# Designing a minibinder against an Actinophytocola subtilisin inhibitor domain

The target was a subtilisin inhibitor domain-containing protein from Actinophytocola.

Target sequence: MTSHRLGGTLLALAASLSVVLAPTADAEPRTSTLTLAVLGPEGALHVVRLLCDPPGGTHPAPVRACRELAAAGGDFDELGREDGMCTMEYRPVVAVARGDWDGEPVRWRERFANPCLMSMGTGTVFDF

Starting binder sequence: MSAEMFTQTYLYIERSDELSEEEKDELINKAVDLFMNVGGLSVKHPFDEEKAQKFFDEFVESIQ

Predicted starting complex, target first:
Amino acid sequence: MTSHRLGGTLLALAASLSVVLAPTADAEPRTSTLTLAVLGPEGALHVVRLLCDPPGGTHPAPVRACRELAAAGGDFDELGREDGMCTMEYRPVVAVARGDWDGEPVRWRERFANPCLMSMGTGTVFDF
Amino acid sequence: MSAEMFTQTYLYIERSDELSEEEKDELINKAVDLFMNVGGLSVKHPFDEEKAQKFFDEFVESIQ
């Protein structure tokens, strides 16, 4: 008596010819994880998390911030608005980034003479 | 490092007349590295010279 192999019932060897599909063209982007801080002139300290790919974290506008970083190739020195005018006021602020962008370490800090200059130089990324 | 300790240490370093810009940059980077393990926050710690002196001394000791 031949017992019992139910597996033979399904001969659906979906050994389908369609197995050879075009490769999915996507390499999955590596999620970026950043801690961003702004130190103000009177002891104000603001810290957020920014995640990219997908956008997230505690940043108030992560989609736009991630887009701006991607446009700069992850280079914080290449962030910036196209145009603007700022006062000559001296109220120094410091922007700090630590973490990783697309798998590469980020260790960046910049001092700006005032908050307007920081906004001009970093766009949405440090607007929190 | 607490947010208060960090803020006071940063302001102490930035306001120093005795540190060169290179020394300030090095010390601030070290302080940032010790601090930036925190999550999101928003606080204000106005400069307090006595606290800042104490926190700066503690910070310097911690990085030796």
């Amino acid at each position: 008596m031949t017992s019992h192999r139910l597996g033979g019932t399904l001969l659906a060897l979906a050994a389908s010819l369609s197995v050879v599909l075009a490769p999915t063209a996507d390499a999955e982007p590596r999620t970026s994880t950043l801690t961003l801080a702004v130190l103000g002139p009177e002891g104000a300290l603001h810290v957020v998390r920014l995640l990219c790919d997908p956008p997230g974290g505690t940043h108030p506008a992560p989609v736009r911030a991630c887009r701006e970083l991607a446009a700069a190739g992850g280079d914080f020195d290449e962030l910036g608005r196209e145009d603007g005018m700022c006062t000559m006021e001296y109220r120094p602020v410091v922007a700090v980034a630590r973490g990783d962008w697309d798998g590469e370490p980020v260790r960046w800090r910049e001092r700006f003479a005032n908050p307007c200059l920081m906004s001009m130089g970093t766009g949405t990324v440090f607007d929190f | 490092m607490s947010a208060e300790m960090f803020t006071q240490t940063y302001l102490y370093i930035e306001r120093s007349d005795e540190l060169s810009e290179e020394e300030k940059d090095e010390l601030i980077n070290k302080a940032v590295d010790l601090f930036m393990n925190v999550g999101g926050l928003s606080v204000k710690h106005p400069f307090d010279e006595e606290k800042a002196q104490k926190f700066f001394d503690e910070f310097v000791e911690s990085i030796q």

All structures and changes in binding described here were predicted by computation, and none was measured.

## The target's arginines and hydrophobic surface

The first variant was T9I/N29D. T9, in the binder's first helix, had no lasting contact with the target, while N29, in the second helix, hydrogen-bonded to target R109. With these edits made, binding was likely to be far better, and the variant became the best design so far. I9 still made no regular contact, but D29 formed salt bridges with target R98 and R109. A carboxylate between arginines adds charge attraction that a neutral amide cannot offer. This was a plausible source of the gain, although the edits were not tested separately.

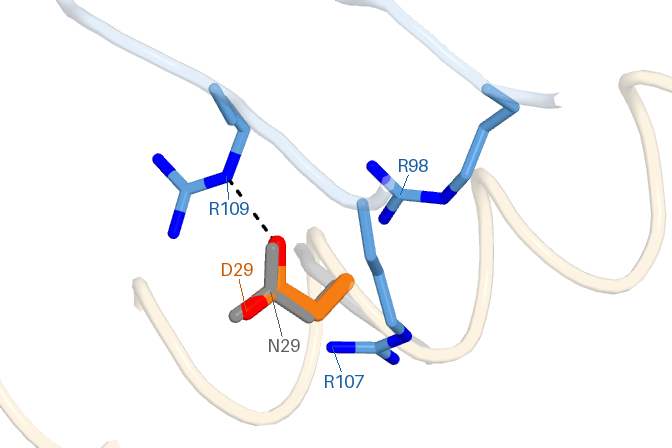
N29D is shown with target R98, R107 and R109, with the old side chain gray, the new one orange and target residues blue, as in all the close-ups. These views use one predicted model apiece and draw its polar contacts as dashes; the text follows the consensus of the predictions, so the two can differ.

Next came L11D/F35L/L41A. L11, in the first helix, brushed target G40, P41 and G43. F35, in the second helix, and L41, in the binder's strand, both lay against target L45 and V47, and L41 also made a backbone hydrogen bond with V47. With these edits, predicted binding weakened greatly, and they were dropped. The variant could not be placed reliably on the target. Shrinking two hydrophobic side chains over the same patch probably left it poorly covered, though the new charge at position 11 may also have mattered.

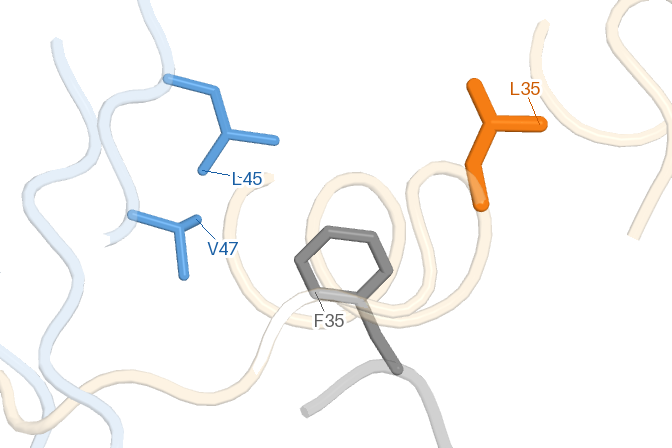
F35L is shown with target L45 and V47, with the variant laid onto the earlier design's pose.

## The loop after the binder's strand

P46T changed a loop proline that only grazed target E42. Predicted affinity improved, and the edit was carried forward. T46 grazed E42 just as lightly, so the contacts did not explain the gain.

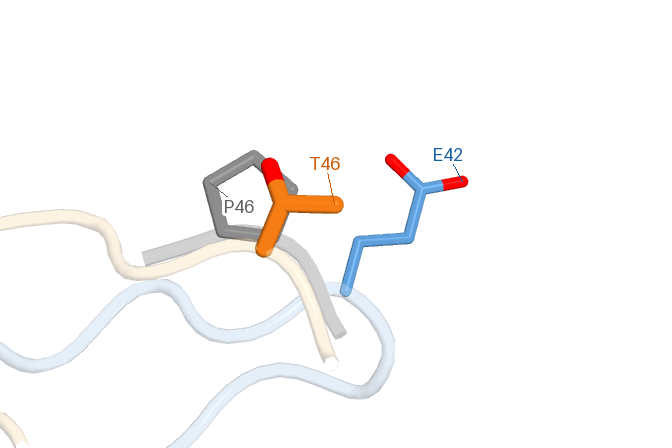
P46T is shown beside target E42.

H45Y altered the neighbouring binder residue, whose backbone hydrogen-bonded to target G43. The modelled grip neither tightened nor loosened appreciably, and the best design so far kept H45. Y45 made the same bond, while a hydrogen bond from binder R15 to the backbone of target P41 disappeared. A contact made through the main chain can survive a change of side chain, which probably explains the tolerance.

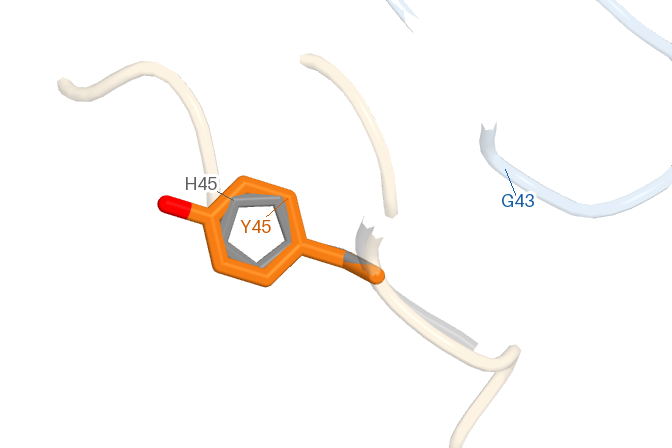
H45Y is shown beside target G43.

## The second helix and its surroundings

I28D replaced a second-helix isoleucine that rested against target R109. Following this edit, the modelled complex showed severely impaired binding, and I28 was retained. No dependable bound arrangement emerged. An acid near arginine might look attractive, but arginine also has a hydrocarbon stem against which nonpolar groups can settle. Aspartate probably gave up that packing, and may also have destabilized the helix or crowded the binder's nearby acids.

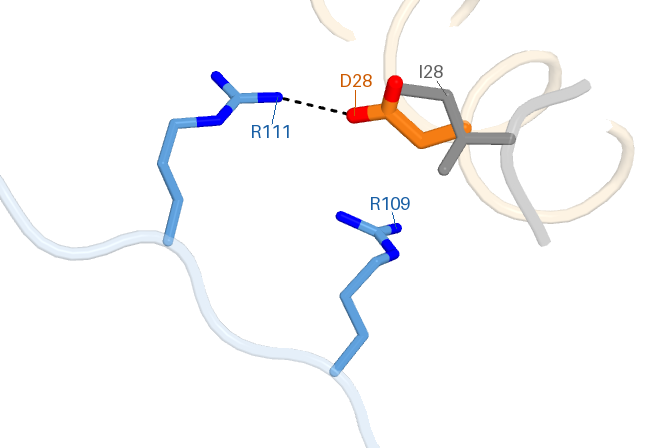
I28D is shown with target R109 and R111.

E14Q/M36R/V43M changed three separate regions. E14, in the first helix, formed a salt bridge with target R111. M36, in the loop after the second helix, nestled among target T35, L36, A37, V96 and R98. V43, in the strand, met target L45 through both packing and a backbone hydrogen bond. Binding was likely to be far poorer with these edits, and none was kept. The variant had no convincing position on the target. Arginine seemed ill suited to a largely nonpolar site beside R98, but the neutralized acid and the longer strand residue could have shared the blame.

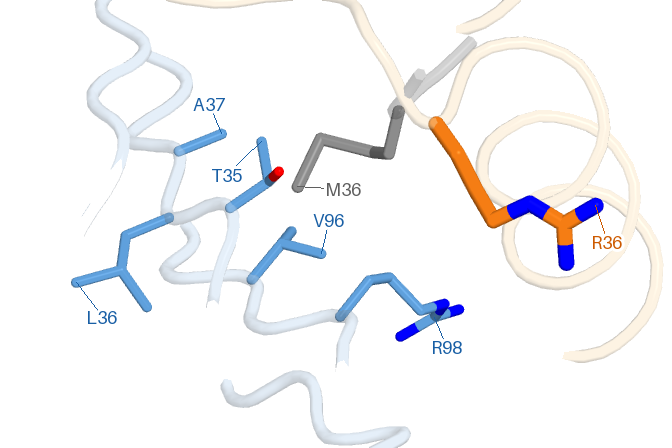
M36R is shown with target T35, L36, A37, V96 and R98, with the variant laid onto the earlier design's pose.

In I28K/L41V/H45F/Q53K, the original residues were I28 against target R109, L41 across target L45 and V47, H45 bonded to target G43, and Q53, a third-helix residue with no persistent contact. With this set, predicted binding weakened, and the best design so far stood. K28 still lay along R109 but brought a like charge close to it. V41 kept its packing and backbone bond with V47 but no longer reached L45. F45 preserved the G43 bond, and K53 stayed uninvolved. Binder Y10 gained contacts with target V94 and R109, while binder F6, R15 and K44 lost some. Repulsion at position 28 and shorter reach at position 41 were both plausible costs.

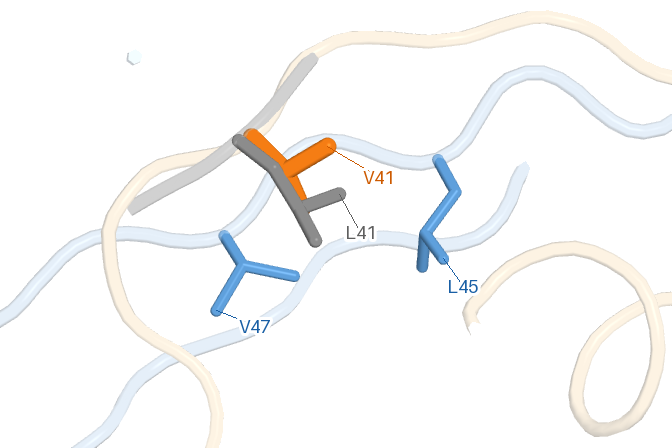
L41V is shown with target L45 and V47.

## The first helix

The next variant was T7I/E18K/H45Y. Binder T7 sat against target G43, E18 lay in a loop with no regular target contact, and H45 made its backbone bond to G43. Predicted affinity improved, making this the best design so far. I7 reached target L45 as well as G43, K18 made no lasting contact, and Y45 kept the backbone bond, although binder F35 lost its packing with target V47. Since H45Y alone had changed little, the added hydrophobic contact at position 7 was an appealing explanation, but an indirect effect of K18 could not be excluded.

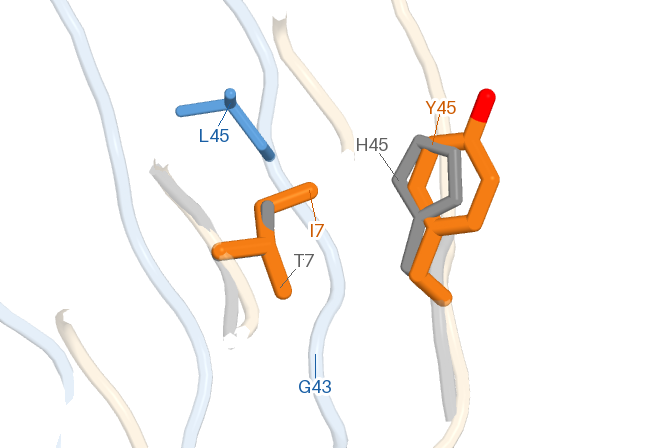
T7I and H45Y are shown with target G43 and L45.

Y10K replaced a first-helix tyrosine lying against target L39. The computed grip loosened, and Y10 stayed. K10 still touched L39, and binder F35 regained contact with target V47, so no lost contact accounted for the decline. A flexible, charged lysine probably covered this nonpolar surface less well than a broad aromatic ring.

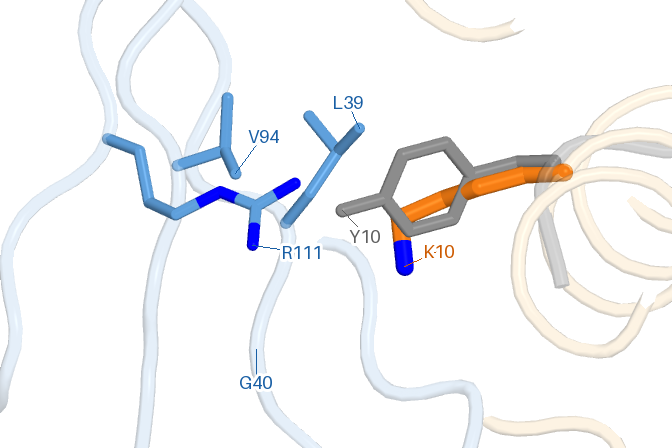
Y10K is shown with target L39, G40, V94 and R111.

## The binder's strand and the loop leading into it

L41K changed the leucine that covered target L45 and V47 and made a backbone bond with V47. Following this edit, the complex was predicted to show greatly impaired binding, and the edit was discarded. K41 only skimmed those residues and the backbone bond was gone, although binder F35 again reached V47. This single edit suggested that a full hydrophobic side chain at position 41 helps hold the strands together, consistent with the losses in the alanine and valine variants.

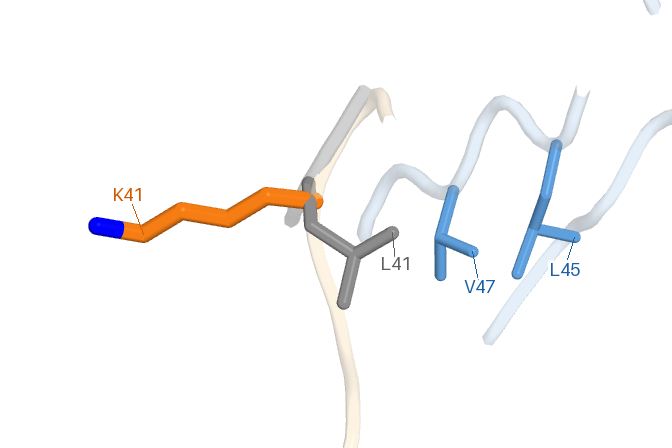
L41K is shown with target L45 and V47.

L11K/V32M/G40R followed. Binder L11 lightly touched target G40, P41 and G43, and binder V32, in the second helix, lay against target V96 and R98. The binder's own G40, just before its strand, grazed target V47, V48, R49 and T58. Binding was likely to be much poorer with these edits, so they were set aside. K11 brushed target E42 and G43, M32 kept the valine's partners, and R40 leaned on target T58 and hydrogen-bonded to its backbone. Binder G39 and F35 also gained contacts, but I7 lost target G43, and M36 lost target V96 and R98. A bulkier residue at 32, or the loss of glycine's flexibility at 40, may have displaced M36 at a cost the new contacts could not repay.

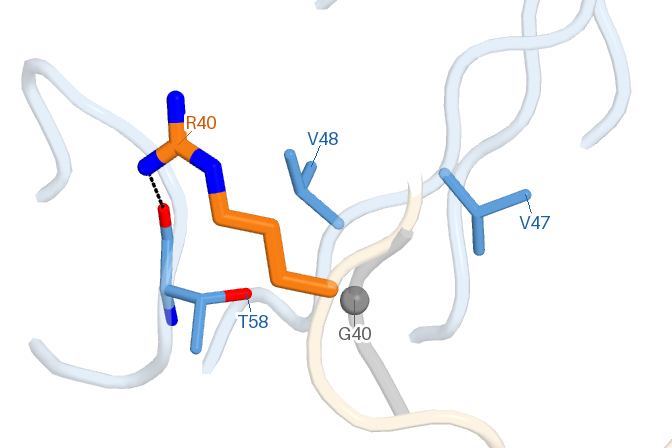
G40R is shown with target V47, V48 and T58.

In I7T/V38Q/S42V/V43H, the outgoing I7 covered target G43 and L45, and the loop residue V38 grazed target T35, V47 and R49. In the strand, S42 hydrogen-bonded to target H46, and V43 met target L45 with both backbone and side chain. With these edits, predicted binding weakened sharply, and none was retained. Q38 remained a light contact, and V42 rested against H46 without a hydrogen bond. H43 kept its backbone bond, but T7, H43 and the unchanged L41 all lacked packing with L45. Uncovering that leucine was a likely cost, which new contacts from binder F35 and G40 to target V47 apparently did not offset.

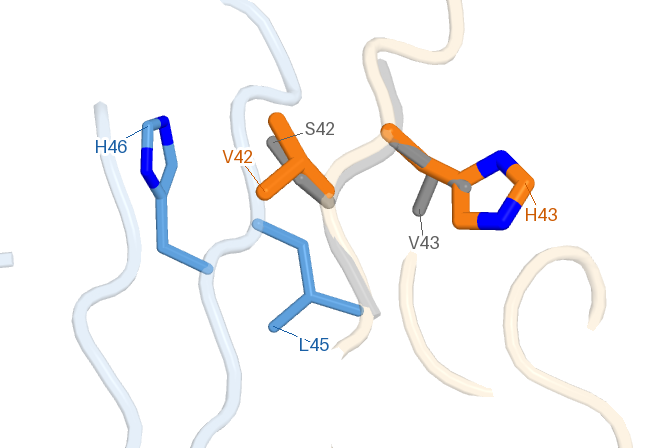
V43H and S42V are shown with target L45 and H46.

E14D/D17K/S42T/T46P included a return to the original proline. Binder E14 paired with target R111 and S42 hydrogen-bonded to target H46, while the loop residues D17 and T46 had no sustained contact at this stage. Predicted affinity improved, and all four edits entered the best design so far. D14 kept the salt bridge, T42 traded the hydrogen bond for packing against H46, K17 made no regular contact, and P46 grazed target E42. Binder I7, Y10 and L11 gained packing with target L39, V94 and P41 respectively, while F6 lost L39. The first helix may have seated better, but no single edit could be credited. The gain also showed that the earlier benefit of T46 did not make it essential.

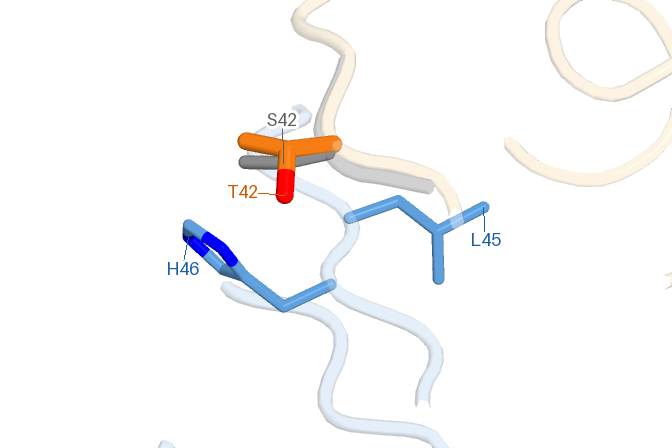
S42T is shown with target L45 and H46.

## The loop after the second helix and neighbouring contacts

V38I added one carbon to a binder residue that only skimmed target T35, V47 and R49. The modelled grip loosened greatly, and V38 was kept. I38 still brushed T35 and R49, and binder T42 gained a hydrogen bond to target H46. Farther away, binder I7 lost target L39, and binder L11 and R15 lost target P41. The local contacts hardly explained so large an effect, but the extra bulk may have shifted the whole binder.

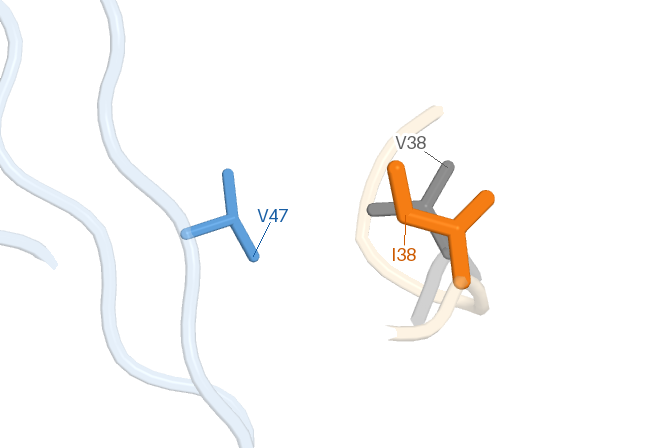
V38I is shown beside target V47.

L11M/D25Q/D33L/L41K altered both helices at the interface and the strand. L11 rested on target P41, D25 formed a salt bridge with target R109, D33 bridged target R98 and R107, and L41 covered target L45 and V47. Following these edits, predicted binding was severely impaired, and the best design so far was unchanged. No trustworthy complex was obtained. L41K had already been very damaging alone, so removing the acids, though probably unhelpful, could not be judged separately.

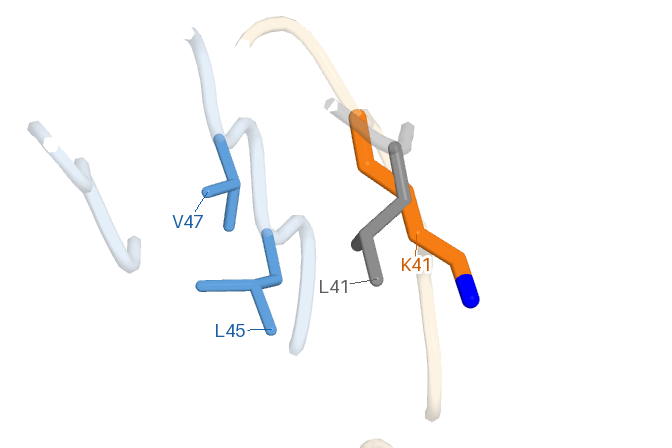
L41K is shown with target L45 and V47, with the variant laid onto the earlier design's pose.

M36I/V38I/P46I placed isoleucine at three loop positions. Binder M36 lay among target T35, L36, A37, V96 and R98, V38 skimmed target T35, V47 and R49, and P46 grazed target E42. With these edits made, binding was likely to be far poorer, and they were not adopted. I36 merely brushed T35, I38 only brushed V47, and I46 made no lasting contact. Binder F6 and D25 gained some packing, but I7, L11 and R15 lost the same contacts as with V38I alone. Branched isoleucine apparently lacked methionine's reach at position 36, although V38I might have sufficed to cause the decline.

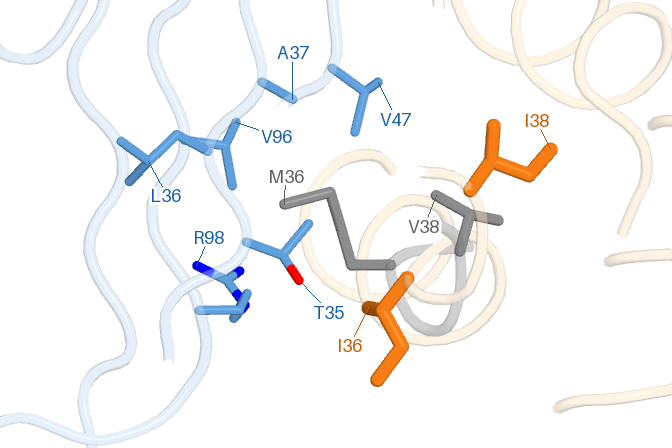
M36I and V38I are shown with target T35, L36, A37, V47, V96 and R98.

## What the target wants from a binder

The best design overall came from the E14D/D17K/S42T/T46P variant and differed from the start by T7I/T9I/E14D/D17K/E18K/N29D/S42T/H45Y. Its interface was modelled with confidence, and its predicted binding was far better than that of the starting design.

Final binder sequence: MSAEMFIQIYLYIDRSKKLSEEEKDELIDKAVDLFMNVGGLTVKYPFDEEKAQKFFDEFVESIQ

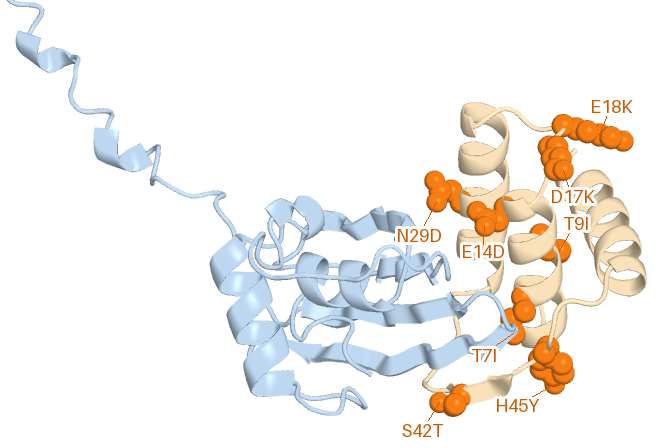
The whole final complex is shown with the target pale blue, the binder pale orange and the side chains that differ from the start as orange spheres.

The predictions favored hydrophobic cover over target L39, L45, V47 and V94, supplied by binder F6, I7, Y10, F35, L41 and V43. Single edits supported leucine at 41 and an aromatic ring at 10 over lysine. Backbone bonds from binder positions 41, 43 and 45 to target V47, L45 and G43 aligned the strand, and position 45 accepted either histidine or tyrosine.

The favored design also set acids at binder positions 14, 25, 29 and 33 against target R98, R107, R109 and R111, with nonpolar I28 and V32 alongside and the long, unbranched M36 reaching toward target A37 and V96. Support for most of these came from modelled contacts and combined edits, so their individual worth remained uncertain.

The predictions argued against a charge at binder position 28, a shorter or charged residue at 41, and extra bulk at 38, as well as combinations that uncovered target L45 or pulled M36 from its site.